Q: The target is the YbjN domain-containing protein from Paenirhodobacter enshiensis: MLSVAACCLSITATSLPAQVTGDVDVIQNLLETYGLKTKRGTDPAGDVMLTSRIEGISFDVYFYGCGKNAPCDSVQFSAGFDLPNGLSAEQLNNWNRDRRYGKLYTDDHGDPYLEYDINLDGDGVGPKNFDSSLEIWHSLITDFRNYIGW

The starting antibody Fv, numbered sequentially along each chain, is: VH: EVQLVESGGGVVQPGGSLRLSCAASGFTDEILADHWVRQAPGKGLEWVSVIIVMSGSAYYADSVKGRFSISRDDSKNSLYLQMNSLRTEDTALYYCAKSIQDNNNDDQSGLHFMAVWGQGTTVTVSS VL: QSVLTQPPSASGTPGQRVTISCSGSSSNMEDSYVNWYQQLPGTAPKLLIYSDNKRPSGVPDRFSGSKSGTSASLAISGLQSEDEADYYCAAQFIFSLTVFGGGTKLTVL

Predicted complex (target, then binder):
């Protein structure tokens, strides 16, 4: 009499968590899953971009290094500020020297832009790494708002 | 049948510790996040903590930061809240709640709302 | 103190339409999704409305949500005695941090 021991370790063979890649749908779904309302649009060159807001501050997500049928190499978070008196070169330098991550510059009209690039080339990044990058972006954007009194 | 059952509540003195547990059963949907929400007697709901399942990141209300620690044990399908340095204002009914990925309706998926709730476990902090 | 402001009470008679407001700011409401939870006396909360205006399976269509600017609203049409409950709005601020409104006790007269 054969005893069938149903050794059912249903270890569902869960793969490792999916990596975050520079796919527009992946990035948009992550932002939405974090509760950030996100709109899809196009930049002036006609490339896909996302727009969202965090703590009342609008920002864009640009995608770079996109191939046909392949994830993009990187994303850039970008927030522009309508600041009537702009920032001086000394103020820009002080910010960039005193802060880690991101970059601050002014456009041809004197309006400051705060930008933060995330490399997603190759295998992408883990979900916890991407979550940490969103925390960094949140800190950058709110710290700059405070810096300019906006 | 989907169920969340909290346990581990009790009566402790100020400065004491408790560990709450939440056992989940009957879920067929993917869990996105686990939350603790509390309700003091006669008061409203207060969010306490969340752990994001995919990333493992944890976040806390300011009132409990540094005192409470949320964790998961996937092998036991269980959620925990370690509560240290308890204060009388921590007296409440503590609920666990889950954000889910609804495989039949993607619109019902998201971290920003709590789709499933337990019945709560009572914590009383008094001298 | 709650960042989301709800009236502490509301009332109506069976068959009437009742609205419950939830007010916030541009940083915590205008750009975020608002959710609503129903708590019947002596029970756990239940998701009623999510993502401003969507209903989970099993919630009657007489419950509806809306949001405009810094204000959200829960409407209950065809009010029934079993709708007597506490109602909470909620919004996410930063990275899955949830804030609840103070709650509204709905009485059905």

A: All structures and binding outcomes here come from computer models, not measurements.

Q: How does a candidate with VL Ser26Leu and VL Ile94Asn fare?

A: It is a poorer predicted binder, so the starting design stays. VL Ser26 has no stable target contact, and VL Ile94 only grazes target His138. The candidate cannot be placed reliably on the target, leaving the cause unclear.

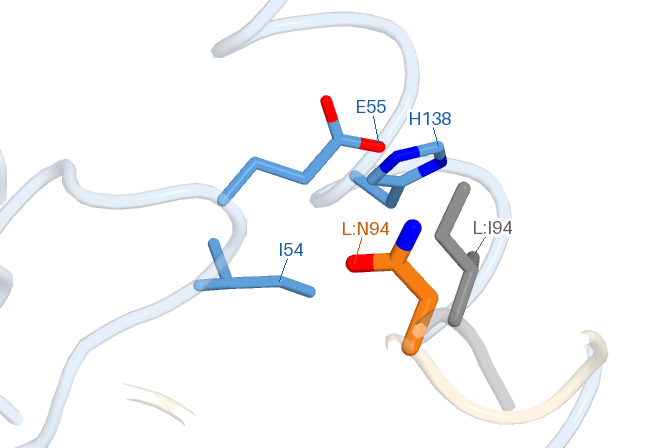
VL Ile94Asn is overlaid on the earlier pose near target Ile54, Glu55 and His138, with the old side chain gray, the new one orange and target residues blue. Only one of the repeated predictions is pictured each time, with dashes for its possible hydrogen bonds; the text goes by what most predictions agree on, which may be fewer bonds.

Q: What about VH His112Asn?

A: Predicted affinity is higher, making this the best design so far. In CDR-H3, the histidine rests against target Gly35, whereas asparagine hydrogen-bonds to the backbone of target Thr33. The smaller amide may suit this helix end better. Other contacts shift too: VH Leu111 releases target Thr33 and Tyr34, while VH Ile52 and VL Phe95 engage Tyr34 and VL Ser96 bonds to Thr33.

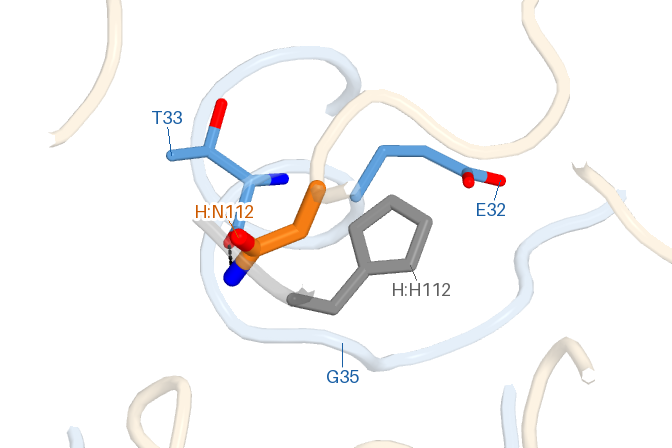
VH His112Asn is shown with target Glu32, Thr33 and Gly35.

Q: And VH Gln108Pro?

A: The calculation disfavors it, so glutamine stays. This CDR-H3 residue lightly brushes target Asp25, Gln28, Asn29, Glu32 and Arg40; proline reaches only Asn29 and Glu32. A long, polar side chain probably suits that polar surface better.

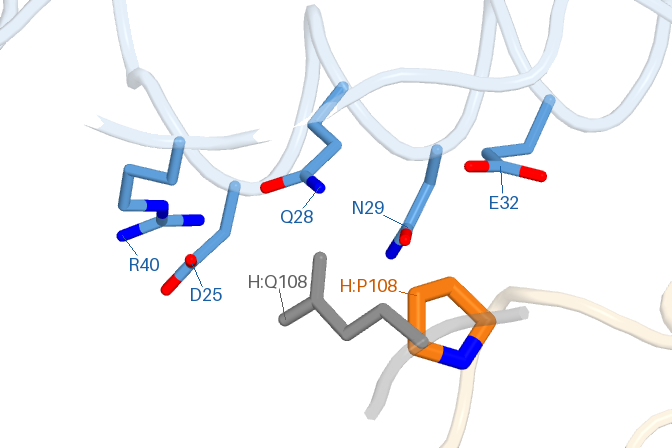
VH Gln108Pro appears with target Asp25, Gln28, Asn29, Glu32 and Arg40.

Q: What do VL Met29Ile and VL Phe93His do together?

A: The candidate is predicted to bind more tightly, and both swaps carry forward. In CDR-L3, phenylalanine only skims target Tyr34 and Gly35, but histidine's polar ring hydrogen-bonds to target Glu55. VL position 29 has no lasting contact either way. VL Glu30 gains a salt bridge to target Arg53 and VL Asp31 a backbone bond to target Lys37, while VH Asn112 loses its bond to target Thr33. Neither swap can be credited alone.

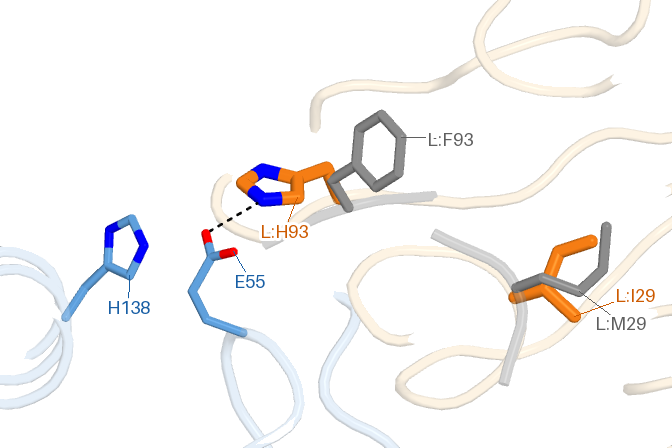
VL Phe93His and VL Met29Ile are shown with target Glu55 and His138.

Q: How does VL Leu97Gly compare?

A: It is superior by the score and is kept. Neither residue holds the target from this CDR-L3 position, so the effect may be indirect, perhaps through loop flexibility. VL Glu30 now packs against target Arg53 and VL Asp31 against target Ile54, while VL Ile94 stops packing against target His138.

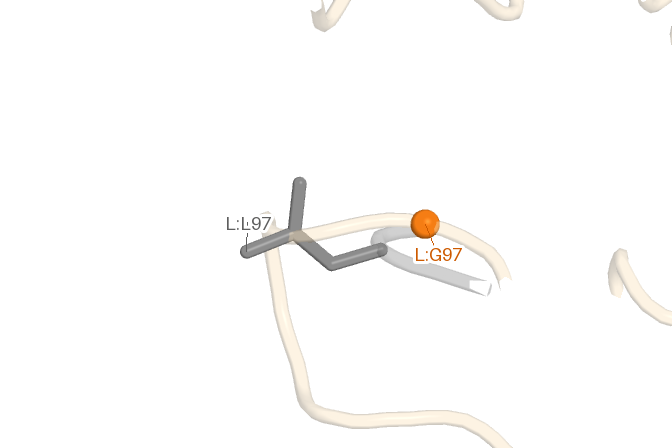
VL Leu97Gly is shown with the old binder overlaid on the new pose and no target residue close enough to draw.

Q: What happens with VH Ser55Asn?

A: Predicted affinity is lower, so serine remains. Both residues lie against target Pro127 from CDR-H2, but serine hydrogen-bonds to target Asp131, while asparagine bonds to target Tyr34 instead. VL Gln92 also loses its packing against that tyrosine. The short hydroxyl seems the better fit beside the carboxylate.

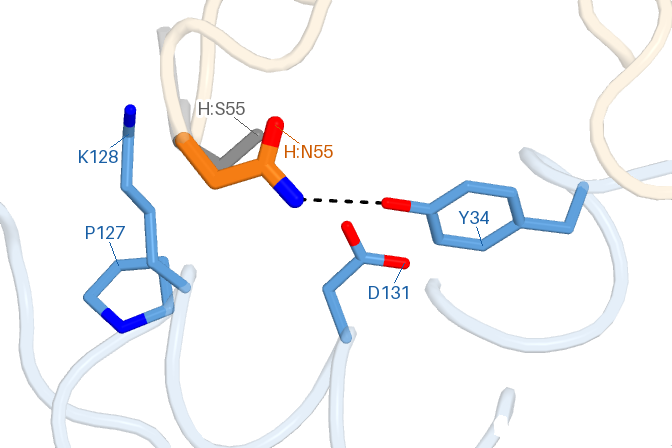
VH Ser55Asn appears with target Tyr34, Pro127, Lys128 and Asp131.

Q: And VL Ser96Thr?

A: Predicted binding is about the same, and the swap is not kept. Neither residue makes a persistent target contact from this CDR-L3 site, so the added methyl apparently has little to offer.

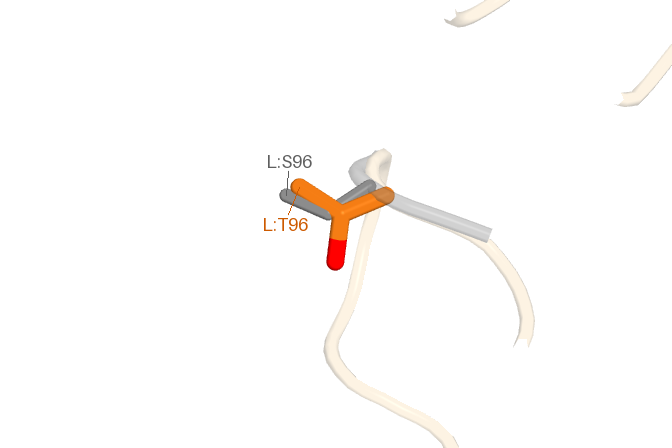
VL Ser96Thr is shown with no target residue in drawing range.

Q: What about VH Asp29Ser?

A: The calculation has no real preference, so aspartate stays. This CDR-H1 position lacks stable target contacts with or without its charge. VH Ser55 gains packing against target Lys128, with no evident benefit.

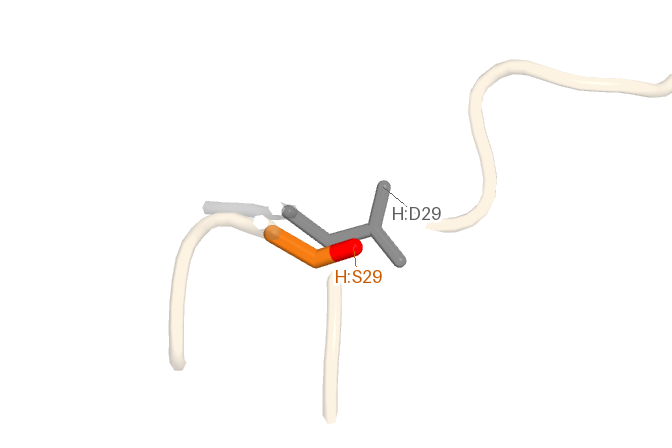
VH Asp29Ser appears with no target residue near enough to draw.

Q: How do VH Ser57Asn and VL Ser32Pro fare?

A: This candidate is predicted to bind far more weakly and is dropped. VH Asn57 keeps serine's hydrogen bond to target Asp131 and adds packing there. In CDR-L1, VL Ser32 sits against target Gly35, whereas proline only grazes Gly35 and Lys37. VL Glu30 loses its hold on target Arg53, and VL Asp31 its backbone bond to target Lys37. Proline may distort the loop, though neither swap is tested alone.

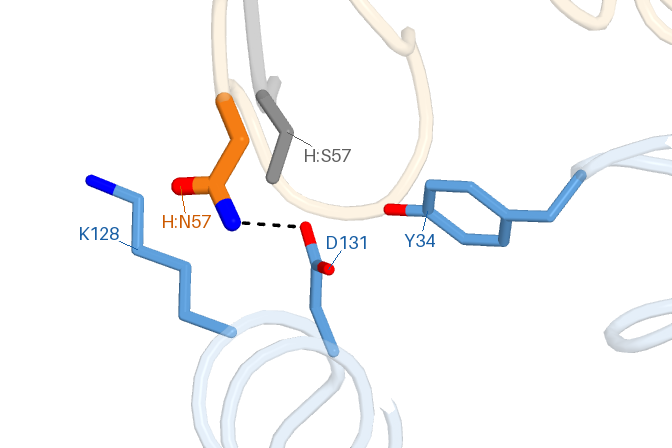
VH Ser57Asn is shown with target Tyr34, Lys128 and Asp131.

Q: What comes of VL Tyr33Arg with VL Ile94Tyr?

A: The calculation strongly disfavors the pair, and neither is kept. VL Tyr33 hydrogen-bonds to target Glu32 and packs against Glu32 and Lys37. VL Ile94 by now nestles among target Tyr34, Leu36, Ile54 and Leu134. The candidate has no dependable pose, but arginine might be repelled by target Lys37, and tyrosine might crowd the hydrophobic patch.

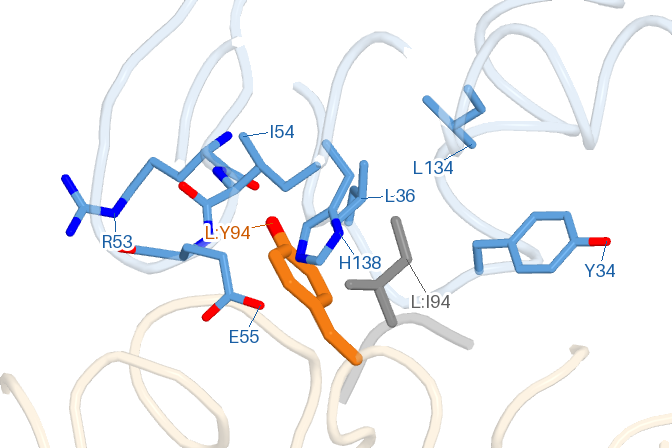
VL Ile94Tyr is overlaid on the earlier pose near target Tyr34, Leu36, Ile54 and Leu134.

Q: And VH Glu30Val?

A: Predicted affinity is essentially unchanged, so the best design so far stands. Neither side chain steadily engages the target from CDR-H1. VL Gln92 loses its packing against target Tyr34, suggesting that this contact matters little.

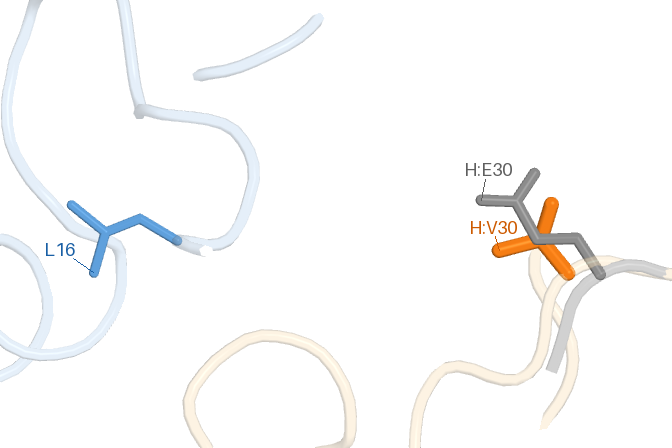
VH Glu30Val appears with target Leu16.

Q: What does VL Ser32Thr do?

A: It is roughly level by the score, and serine stays. Both small side chains rest on target Gly35. VL Asp31 stops packing against target Ile54, and VL Glu30 loses its packing and salt bridge with target Arg53, so those contacts seem dispensable.

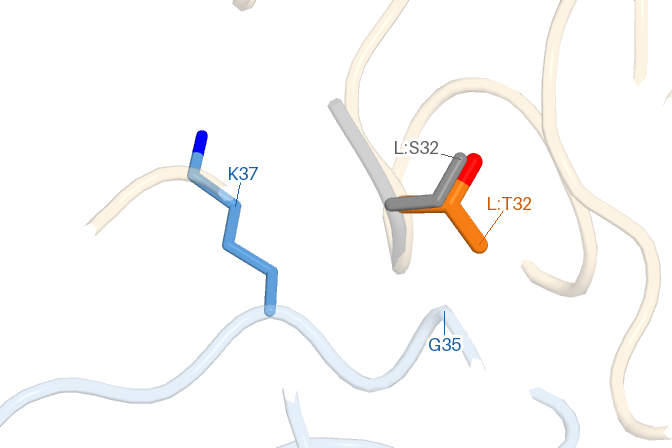
VL Ser32Thr is shown with target Gly35 and Lys37.

Q: How about VL Ser32Phe with VL Tyr33Ala?

A: This is a much poorer predicted binder and is set aside. The original residues cover target Glu32, Gly35 and Lys37; the candidate's placement is too uncertain to assign contacts. Alanine cannot supply tyrosine's ring or hydroxyl, and phenylalanine may be too bulky beside target Gly35. Either could contribute.

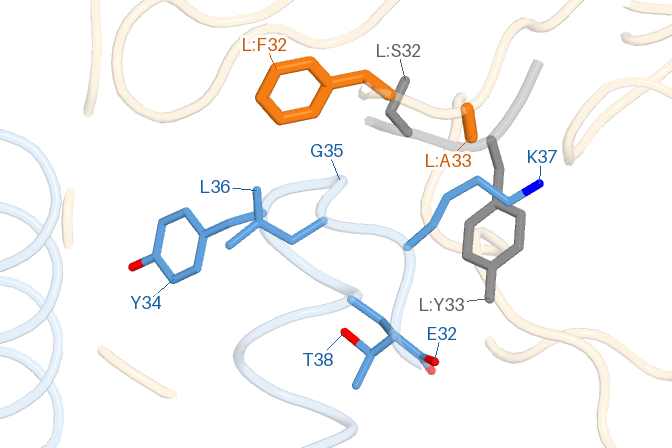
VL Ser32Phe and VL Tyr33Ala appear with target Glu32, Gly35, Lys37 and their neighbors.

Q: What about VH Ser109Thr with VH Gly110Pro?

A: The calculation favors this candidate, which becomes the best design so far. In CDR-H3, threonine brushes target Thr33 where serine has no stable contact, and proline, like glycine, skims target Glu32 and Thr33. VH Gln108 gains packing against target Asn29, VH Leu111 against target Tyr34, and VH Ser55 against target Lys128. Meanwhile, VH Tyr59 comes off target Tyr34 and VL Glu30 off target Arg53. The pair may stiffen the loop in a useful shape.

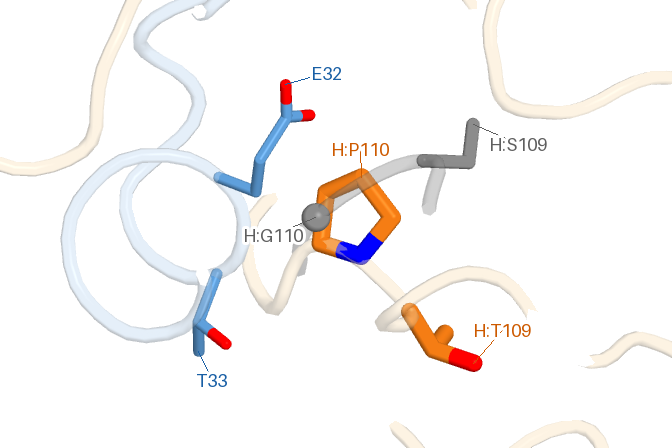
VH Ser109Thr and VH Gly110Pro are shown with target Glu32 and Thr33.

Q: And VL Asp31Pro with VL Ser32Leu?

A: Predicted affinity is far lower, and both are discarded. VL Asp31 forms a salt bridge with target Arg53 and hydrogen-bonds to the backbone of target Gly56; proline retains only the packing against Arg53. VL position 32 just grazes target Gly35 and Lys37 either way. Losing the carboxylate is a plausible cause, though the swaps are not separated.

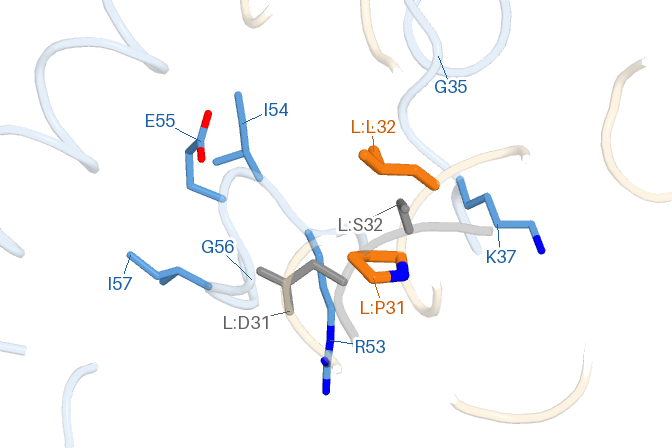
VL Asp31Pro and VL Ser32Leu appear with target Gly35, Lys37, Arg53 and Gly56.

Q: Which design is best overall?

A: It carries VH Ser109Thr, Gly110Pro and His112Asn with VL Met29Ile, Phe93His and Leu97Gly, and is predicted to bind far more tightly than the start, through a confidently modelled interface: VH: EVQLVESGGGVVQPGGSLRLSCAASGFTDEILADHWVRQAPGKGLEWVSVIIVMSGSAYYADSVKGRFSISRDDSKNSLYLQMNSLRTEDTALYYCAKSIQDNNNDDQTPLNFMAVWGQGTTVTVSS VL: QSVLTQPPSASGTPGQRVTISCSGSSSNIEDSYVNWYQQLPGTAPKLLIYSDNKRPSGVPDRFSGSKSGTSASLAISGLQSEDEADYYCAAQHIFSGTVFGGGTKLTVL

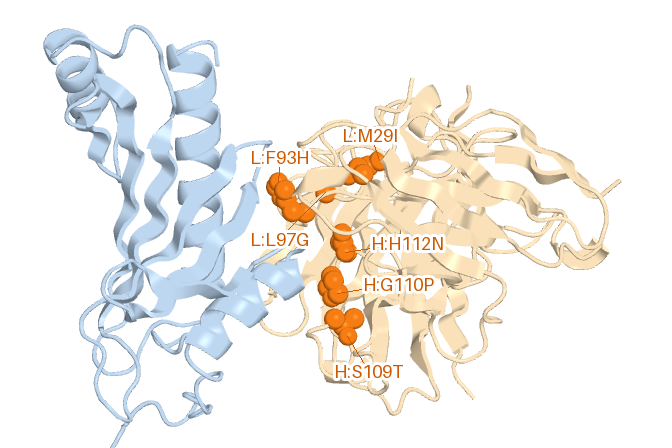
The final complex shows the target in pale blue and the binder in pale orange, with changed side chains as orange spheres.

Q: What does this target want from a binder?

A: The predictions favor hydrophobic side chains around target Tyr34: VH Ile52, VH Leu111, VL Ile94 and VL Phe95. Polar partners surround them. The small hydroxyls of VH Ser55 and Ser57 bond to target Asp131, VH Tyr59 to target Glu135, VH Gln108 to target Thr33, and VL Tyr33 to target Glu32. The acidic VL Asp31 and Asp52 pair with target Arg53 and Lys37, respectively.

The predictions also favor changes that may act through loop shape: VL Gly97, and VH Thr109 with Pro110. VH Asn112 and the VL Ile29 and His93 pair are favored too, though the hydrogen bonds they first bring are not among the final contacts.

They argue for keeping VL position 32 small and avoiding VH Pro108 and VH Asn55. The largest predicted losses all come from paired swaps that put proline or a bulky residue at VL position 31 or 32, or replace VL Tyr33.